The target is a nucleotide-binding universal stress protein of the UspA family, from Actinomycetes.

Target sequence: MVVGLDDSDSSWRAAAYAVGLARRQDALLVMVHVLPVHTTAMLAGLSWMLAADDLALAERLRHRVASGLAGTVGLPAPRWEFQVLRAADVVTGLAETADELRADTVVVGASKGLRHRLFGSPGVRLVRTGRWPVIVVP

Starting binder: GYYVGLDKDGNLVVVPASKLPDALRRLGIVDVEPVKVETDEDLQRVYDEVAGRPIPETEDKKAFLAN

This is the structural model for those sequences.
């Protein structure tokens, strides 16, 4: 099972749901954070600053995941991993990871709108690949 | 094609037709309809039609998000 994770509230709701589902199915949960490719900034020589920011966010996400799983009293944590990879876009990164792991399910958060439970472009794009069941968490 | 359903927690589950038998068993999908999903608006429309009821918070979500 693969879930996409960034700093958005919807991705955290998706991760929380995926934790429960993976535990109930005795499945490995892989939480994936996709780092963007900064092609323009790389040409301008600014990639060092953006890479530092990227890694700082990834470390904050990893710590928050570990803390959340450690704080779950009375419920065993599923088997889990946190992976960070650089890809052209989030859908490419999630699809490559799901292929590599032979995932049975992909979980994504809906994009946030004006207090609406909106589905984001990663959800639609993953669905259109037709390769996995996709759970979209509002 | 695709099939769309909700799980017991109100999350939208979209399943390729080739994966439907396994998904019904594993994912607890209710009310499965064949659909064609092309846009975010298509998914939002389906969600709005079936998710008019409050979605219950699970203990997993509360515990995980509280930390």

All structures and binding outcomes here are computed predictions, and none comes from an experiment.

## Mutant 1

Q: Binder loop residue L27 touches target I135, while Q44 contacts target L118 and hydrogen-bonds to the backbone of F119. What does L27F+Q44R do?

A: It is predicted to bind worse, so the start remains the running best. F27 adds target L21, T105 and P133, but R44 has no steady partner. Losing the glutamine's contacts may outweigh the ring's gains.

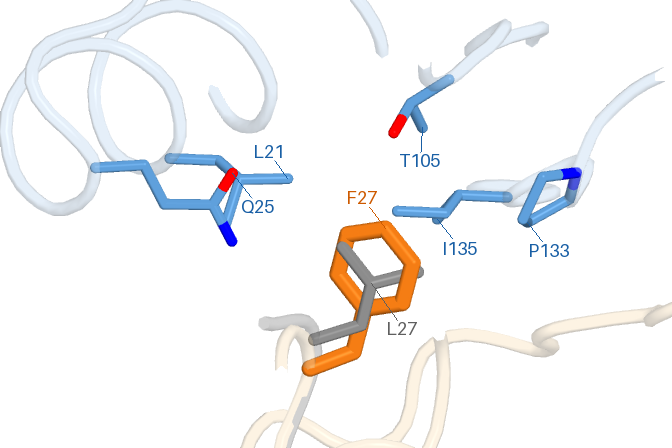
L27F near target L21, T105, P133 and I135, with the old side chain gray, the new one orange and target residues blue. The close-ups each come from a single predicted structure, whose polar contacts are dashed; the text goes by what most predictions agree on, which may be fewer bonds.

## Mutant 2

Q: L65, in the binder's third helix, rests against target W12 and A16. How does L65T fare?

A: Predicted affinity is about unchanged, and the start is retained. Threonine makes no lasting contact, suggesting that this leucine contributes little.

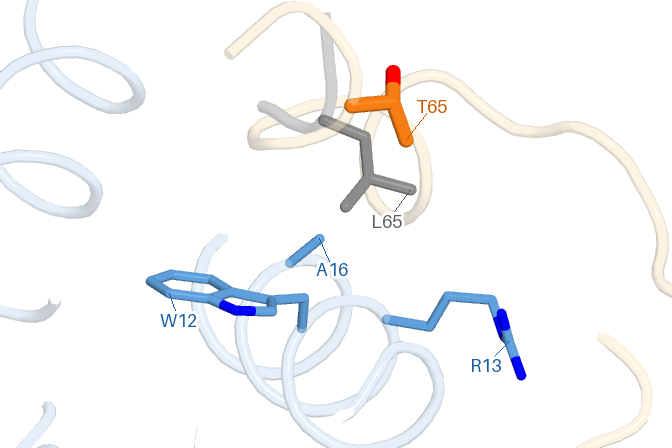
L65T beside target W12, R13 and A16.

## Mutant 3

Q: In the same binder helix, K61 lies against target A16 and Y17. What follows from K61Q?

A: Predicted affinity rises, making this the running best. Glutamine keeps those contacts and hydrogen-bonds to the backbone of target R13. A neutral amide may suit that arginine's surroundings better than another positive charge.

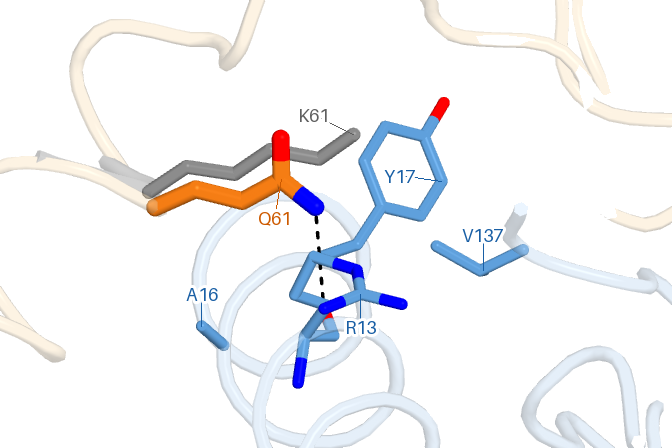
K61Q with target R13, A16 and Y17.

## Mutant 4

Q: R26, in the binder's first helix, forms a salt bridge with target D104 and hydrogen bonds with Q25, D104 and T105. Binder loop residue R53 grazes target P138. What about R26H+R53I?

A: It scores far below the running best. H26 keeps only its backbone bond to target Q25, while I53 remains marginal. The likely cost is at position 26, where histidine is shorter and mostly uncharged.

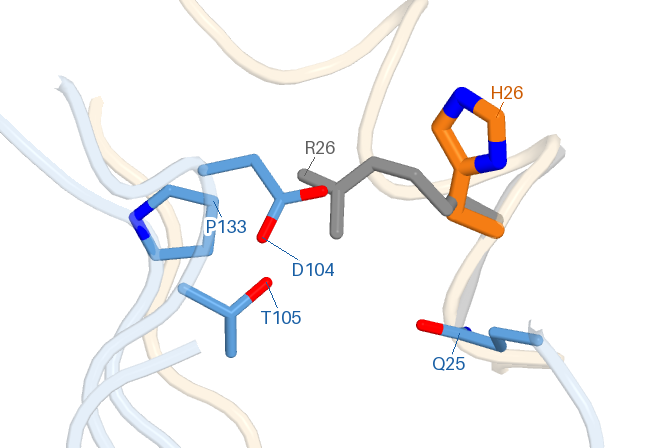
R26H near target Q25, D104 and T105.

## Mutant 5

Q: Y47, in the binder's second helix, contacts target H116, S121, V124 and V136 and hydrogen-bonds to the S111 backbone. Binder D60 pairs with target R23 and R24. What does Y47R+D60S do?

A: It is predicted to destabilize the complex. R47 finds no steady contact, and S60 trades the salt bridges for a hydrogen bond to target R23. Lost aromatic packing, lost charge pairing or both could be responsible.

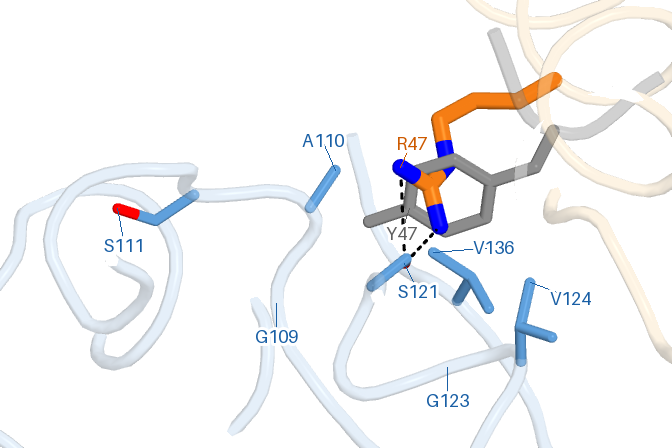
Y47R among target S111, S121, V124 and V136.

## Mutant 6

Q: Binder strand residue V15 touches target P133, and R26 engages target Q25, D104 and T105. How does V15A+R26D compare?

A: Predicted affinity falls. A15 still reaches target P133, but D26 only brushes Q25. A short, negative side chain is probably a poor neighbor for the target's acidic D104.

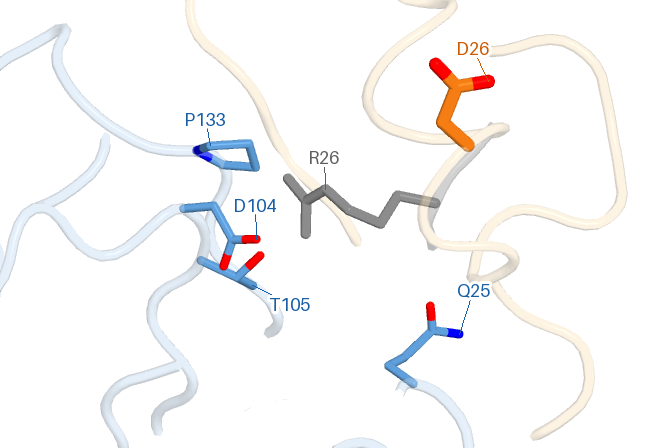
R26D beside target Q25, D104 and T105.

## Mutant 7

Q: Binder loop residues R53 and E57 skim target P138 and R13, respectively. What happens with R53Q+E57S?

A: The mutant is predicted to bind worse. Both new residues stay peripheral, and although contacts shift elsewhere, they offer no clear explanation.

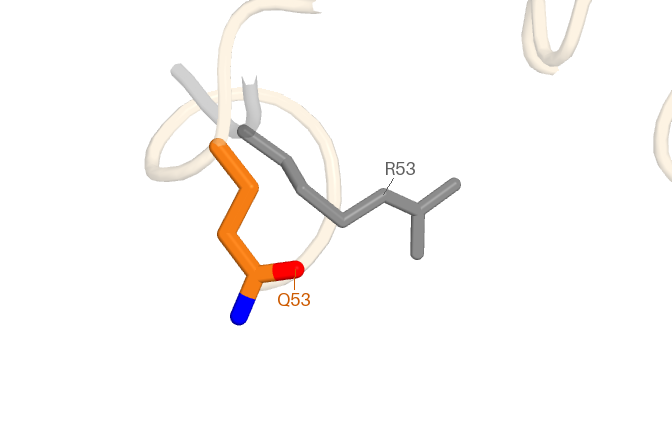
R53Q, with no target residue near enough to draw.

## Mutant 8

Q: Binder loop residue I55 touches target P138, while F64, in the third helix, nestles among target W12, A16, V19, G68 and L69. What comes of I55K+F64Y?

A: It scores below the running best. K55 still meets target P138. Y64 gains target T72 and a hydrogen bond to R23 but leaves W12 and G68. The hydroxyl may shift the ring in its nonpolar site, though the lysine could also contribute.

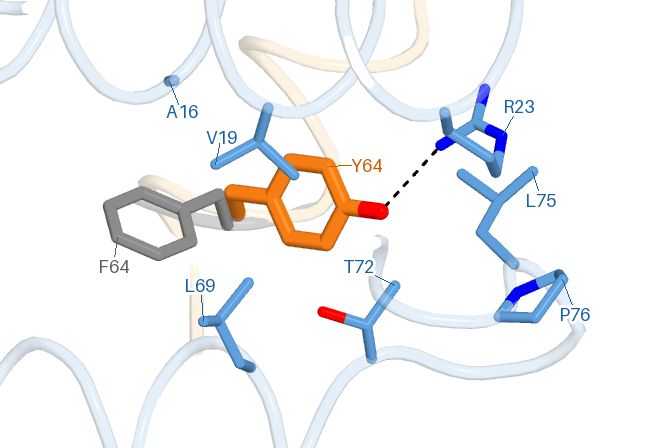
F64Y among target A16, V19, R23, L69 and T72.

## Mutant 9

Q: D7, in the binder's first strand, hydrogen-bonds to target Y17, and I55 sits against target P138. What does D7M+I55V do?

A: Predicted affinity rises sharply, and both substitutions join K61Q in the running best. M7 lies against target L21 and I135, V55 retains P138, and binder D9 gains a salt bridge with target R24. Methionine plausibly suits this hydrophobic patch better than aspartate, although neither substitution is tested alone.

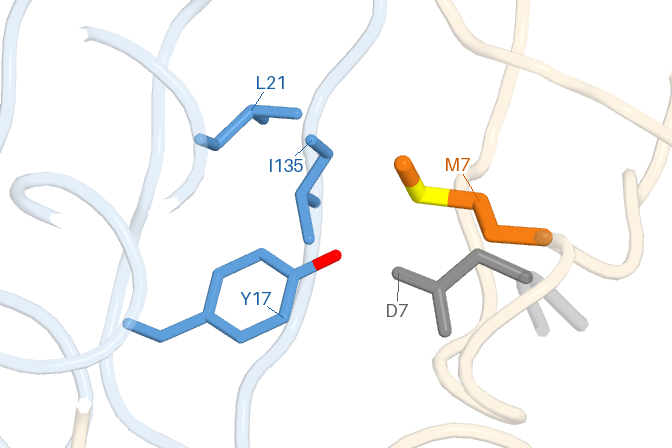
D7M near target Y17, L21 and I135.

## Mutant 10

Q: Binder P16, in the second strand, contacts target G130 and W132, and K19, in the first helix, contacts target R131 and P133. How does P16A+K19Y fare?

A: It is predicted to bind far worse. A16 keeps only target G130, Y19 has no steady partner, and binder Y2 loses its hydrogen bonds to the target. Proline's rigidity and lysine's reach may both help seat the binder on this target loop.

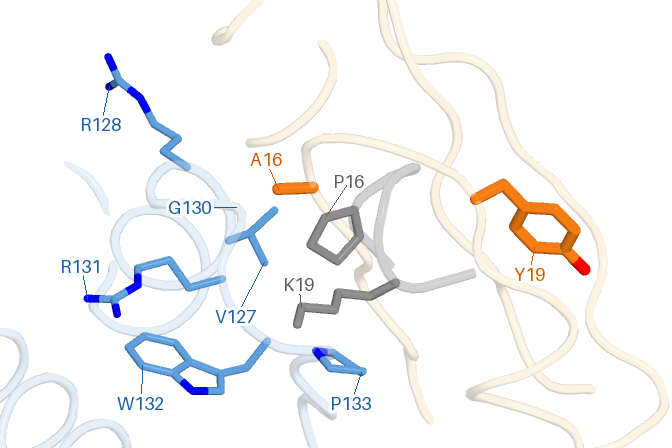
P16A+K19Y beside target G130, R131, W132 and P133.

## Mutant 11

Q: Binder L27 now only grazes target Q25, T105 and P133, while Y47 covers target G123, V124 and V136. What about L27W+Y47N?

A: Predicted affinity falls. W27 contacts target L21, T105 and P133, and N47 meets target A110 and hydrogen-bonds to the S111 backbone. These gains may not replace tyrosine's cover of the valines, though a bulky residue at 27 could itself be unfavorable.

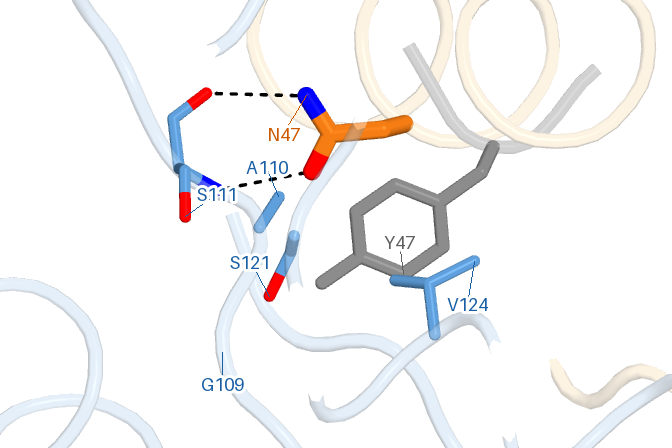
Y47N near target A110, S111 and V124, with the old binder laid onto the new pose.

## Mutant 12

Q: A23, in the binder's first helix, lightly touches target P133. What is the effect of A23I?

A: It is predicted to destabilize the complex greatly. Isoleucine makes no steady target contact, and binder M7 and V13 lose some of their packing. The larger, branched side chain may disturb how the helix sits against the rest of the binder.

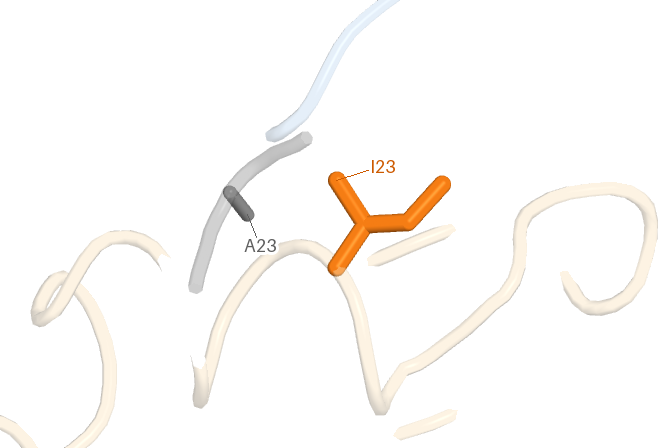
A23I, with the old binder laid onto the new pose and no target residue near enough to draw.

## Mutant 13

Q: Binder R26 bonds with target Q25, D104 and T105. What does R26A do alone?

A: It scores far below the running best, and the binder can no longer be placed reliably on the target. This isolates the arginine's importance. As with histidine and aspartate, the likely cause is losing a long, positive hydrogen-bond donor.

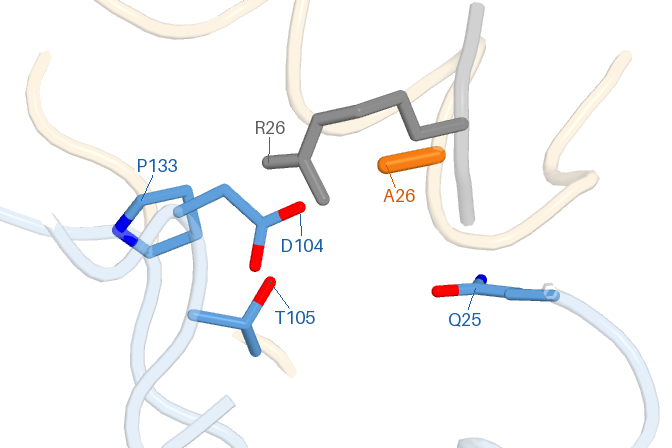
R26A with target Q25, D104 and T105.

## Mutant 14

Q: Binder Q61 touches target A16 and Y17 and hydrogen-bonds to the R13 backbone. How does Q61L compare?

A: Predicted affinity falls steeply. Leucine touches target R13 and A16 but loses Y17 and the hydrogen bond. The backbone bond from binder L12 to target V136 also disappears. With lysine and leucine both scoring below glutamine, this site seems to favor a neutral, polar group.

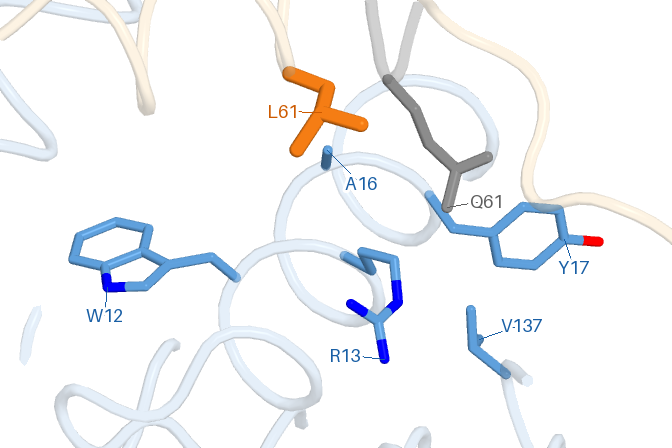
Q61L beside target R13, A16 and Y17.

## Mutant 15

Q: Y2, in the binder's first strand, leans on target V127 and hydrogen-bonds to the backbones of V127 and R128. Binder A63, in the third helix, brushes target T72. What follows from Y2V+A63G?

A: The mutant is predicted to bind far worse. V2 loses steady contact, G63 stays marginal, and binder M7 leaves its hydrophobic patch. Valine lacks tyrosine's reach and hydroxyl, and glycine may loosen the helix, so either could matter.

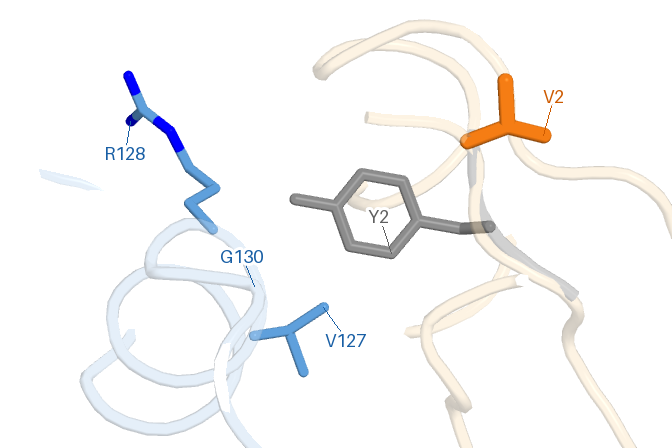
Y2V near target V127, R128 and G130.

## Mutant 16

Q: In the binder's second strand, L12 and V14 pair backbone to backbone with target V136 and V134, and V14 also touches target V127. What does L12Q+V14I do?

A: It scores above the running best and replaces it. Both positions keep their contacts. Binder F64 adds target A15, while D60 gains target L75 but loses its salt bridge with R24. Isoleucine may fit more snugly against target V127, but the contacts do not settle the cause.

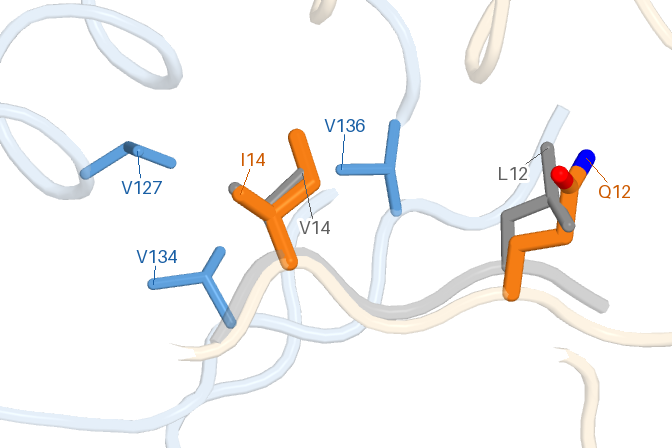
L12Q+V14I alongside target V127, V134 and V136.

## Mutant 17

Q: Binder F64 contacts target W12, A15, A16, V19, G68 and L69, and L65 touches target W12, R13 and A16. How does F64V+L65H fare?

A: It is predicted to bind worse. V64 reaches only target A16, and H65 just skims R13. Since L65T changes little in an earlier background, losing the phenyl ring is the likelier cause.

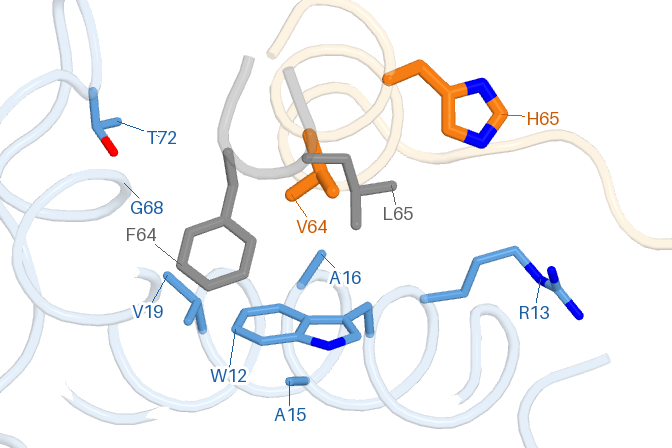
F64V+L65H near target W12, R13, A16, V19 and G68.

## What the predictions favor

The overall best is mutant 16, which carries D7M+L12Q+V14I+I55V+K61Q and is predicted to bind far better than the start.

Final binder: GYYVGLMKDGNQVIVPASKLPDALRRLGIVDVEPVKVETDEDLQRVYDEVAGRPVPETEDQKAFLAN

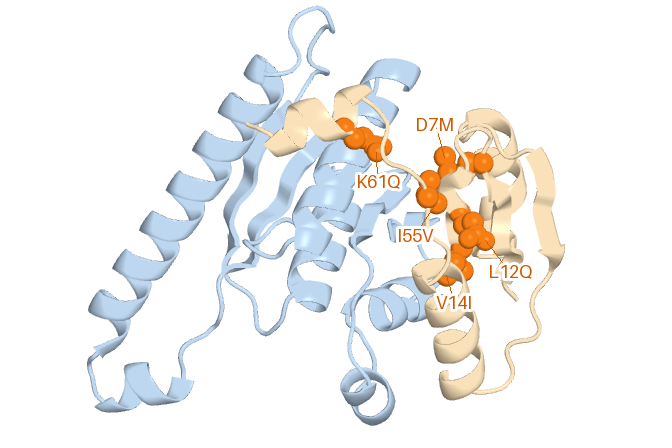
The final complex, with the target pale blue, the binder pale orange and side chains that differ from the start as orange spheres.

The predictions favor a binder strand whose backbone at positions 12 and 14 pairs with target V136 and V134. Hydrophobic side chains flank this pairing, with binder M7 against target L21 and I135, and I14 against target V127.

Single substitutions give the clearest preferences: arginine at binder position 26 for target D104 and T105, glutamine at 61 beside target A16 and Y17, and alanine over isoleucine at 23. Paired substitutions suggest, less firmly, keeping the binder's aromatic Y2, Y47 and F64, its P16 and K19 against the target loop from G130 to P133, and an acidic D60 facing target R23. Binder position 65 appears more tolerant.

The predictions disfavor shortening R26 or reversing its charge, putting leucine at 61, adding bulk at 23, and exchanging the interface aromatics for smaller or more polar residues. Extra contacts alone are an unreliable guide: large rings at binder position 27 touch more of the target, yet both mutants carrying them, each with another substitution, are predicted to bind worse.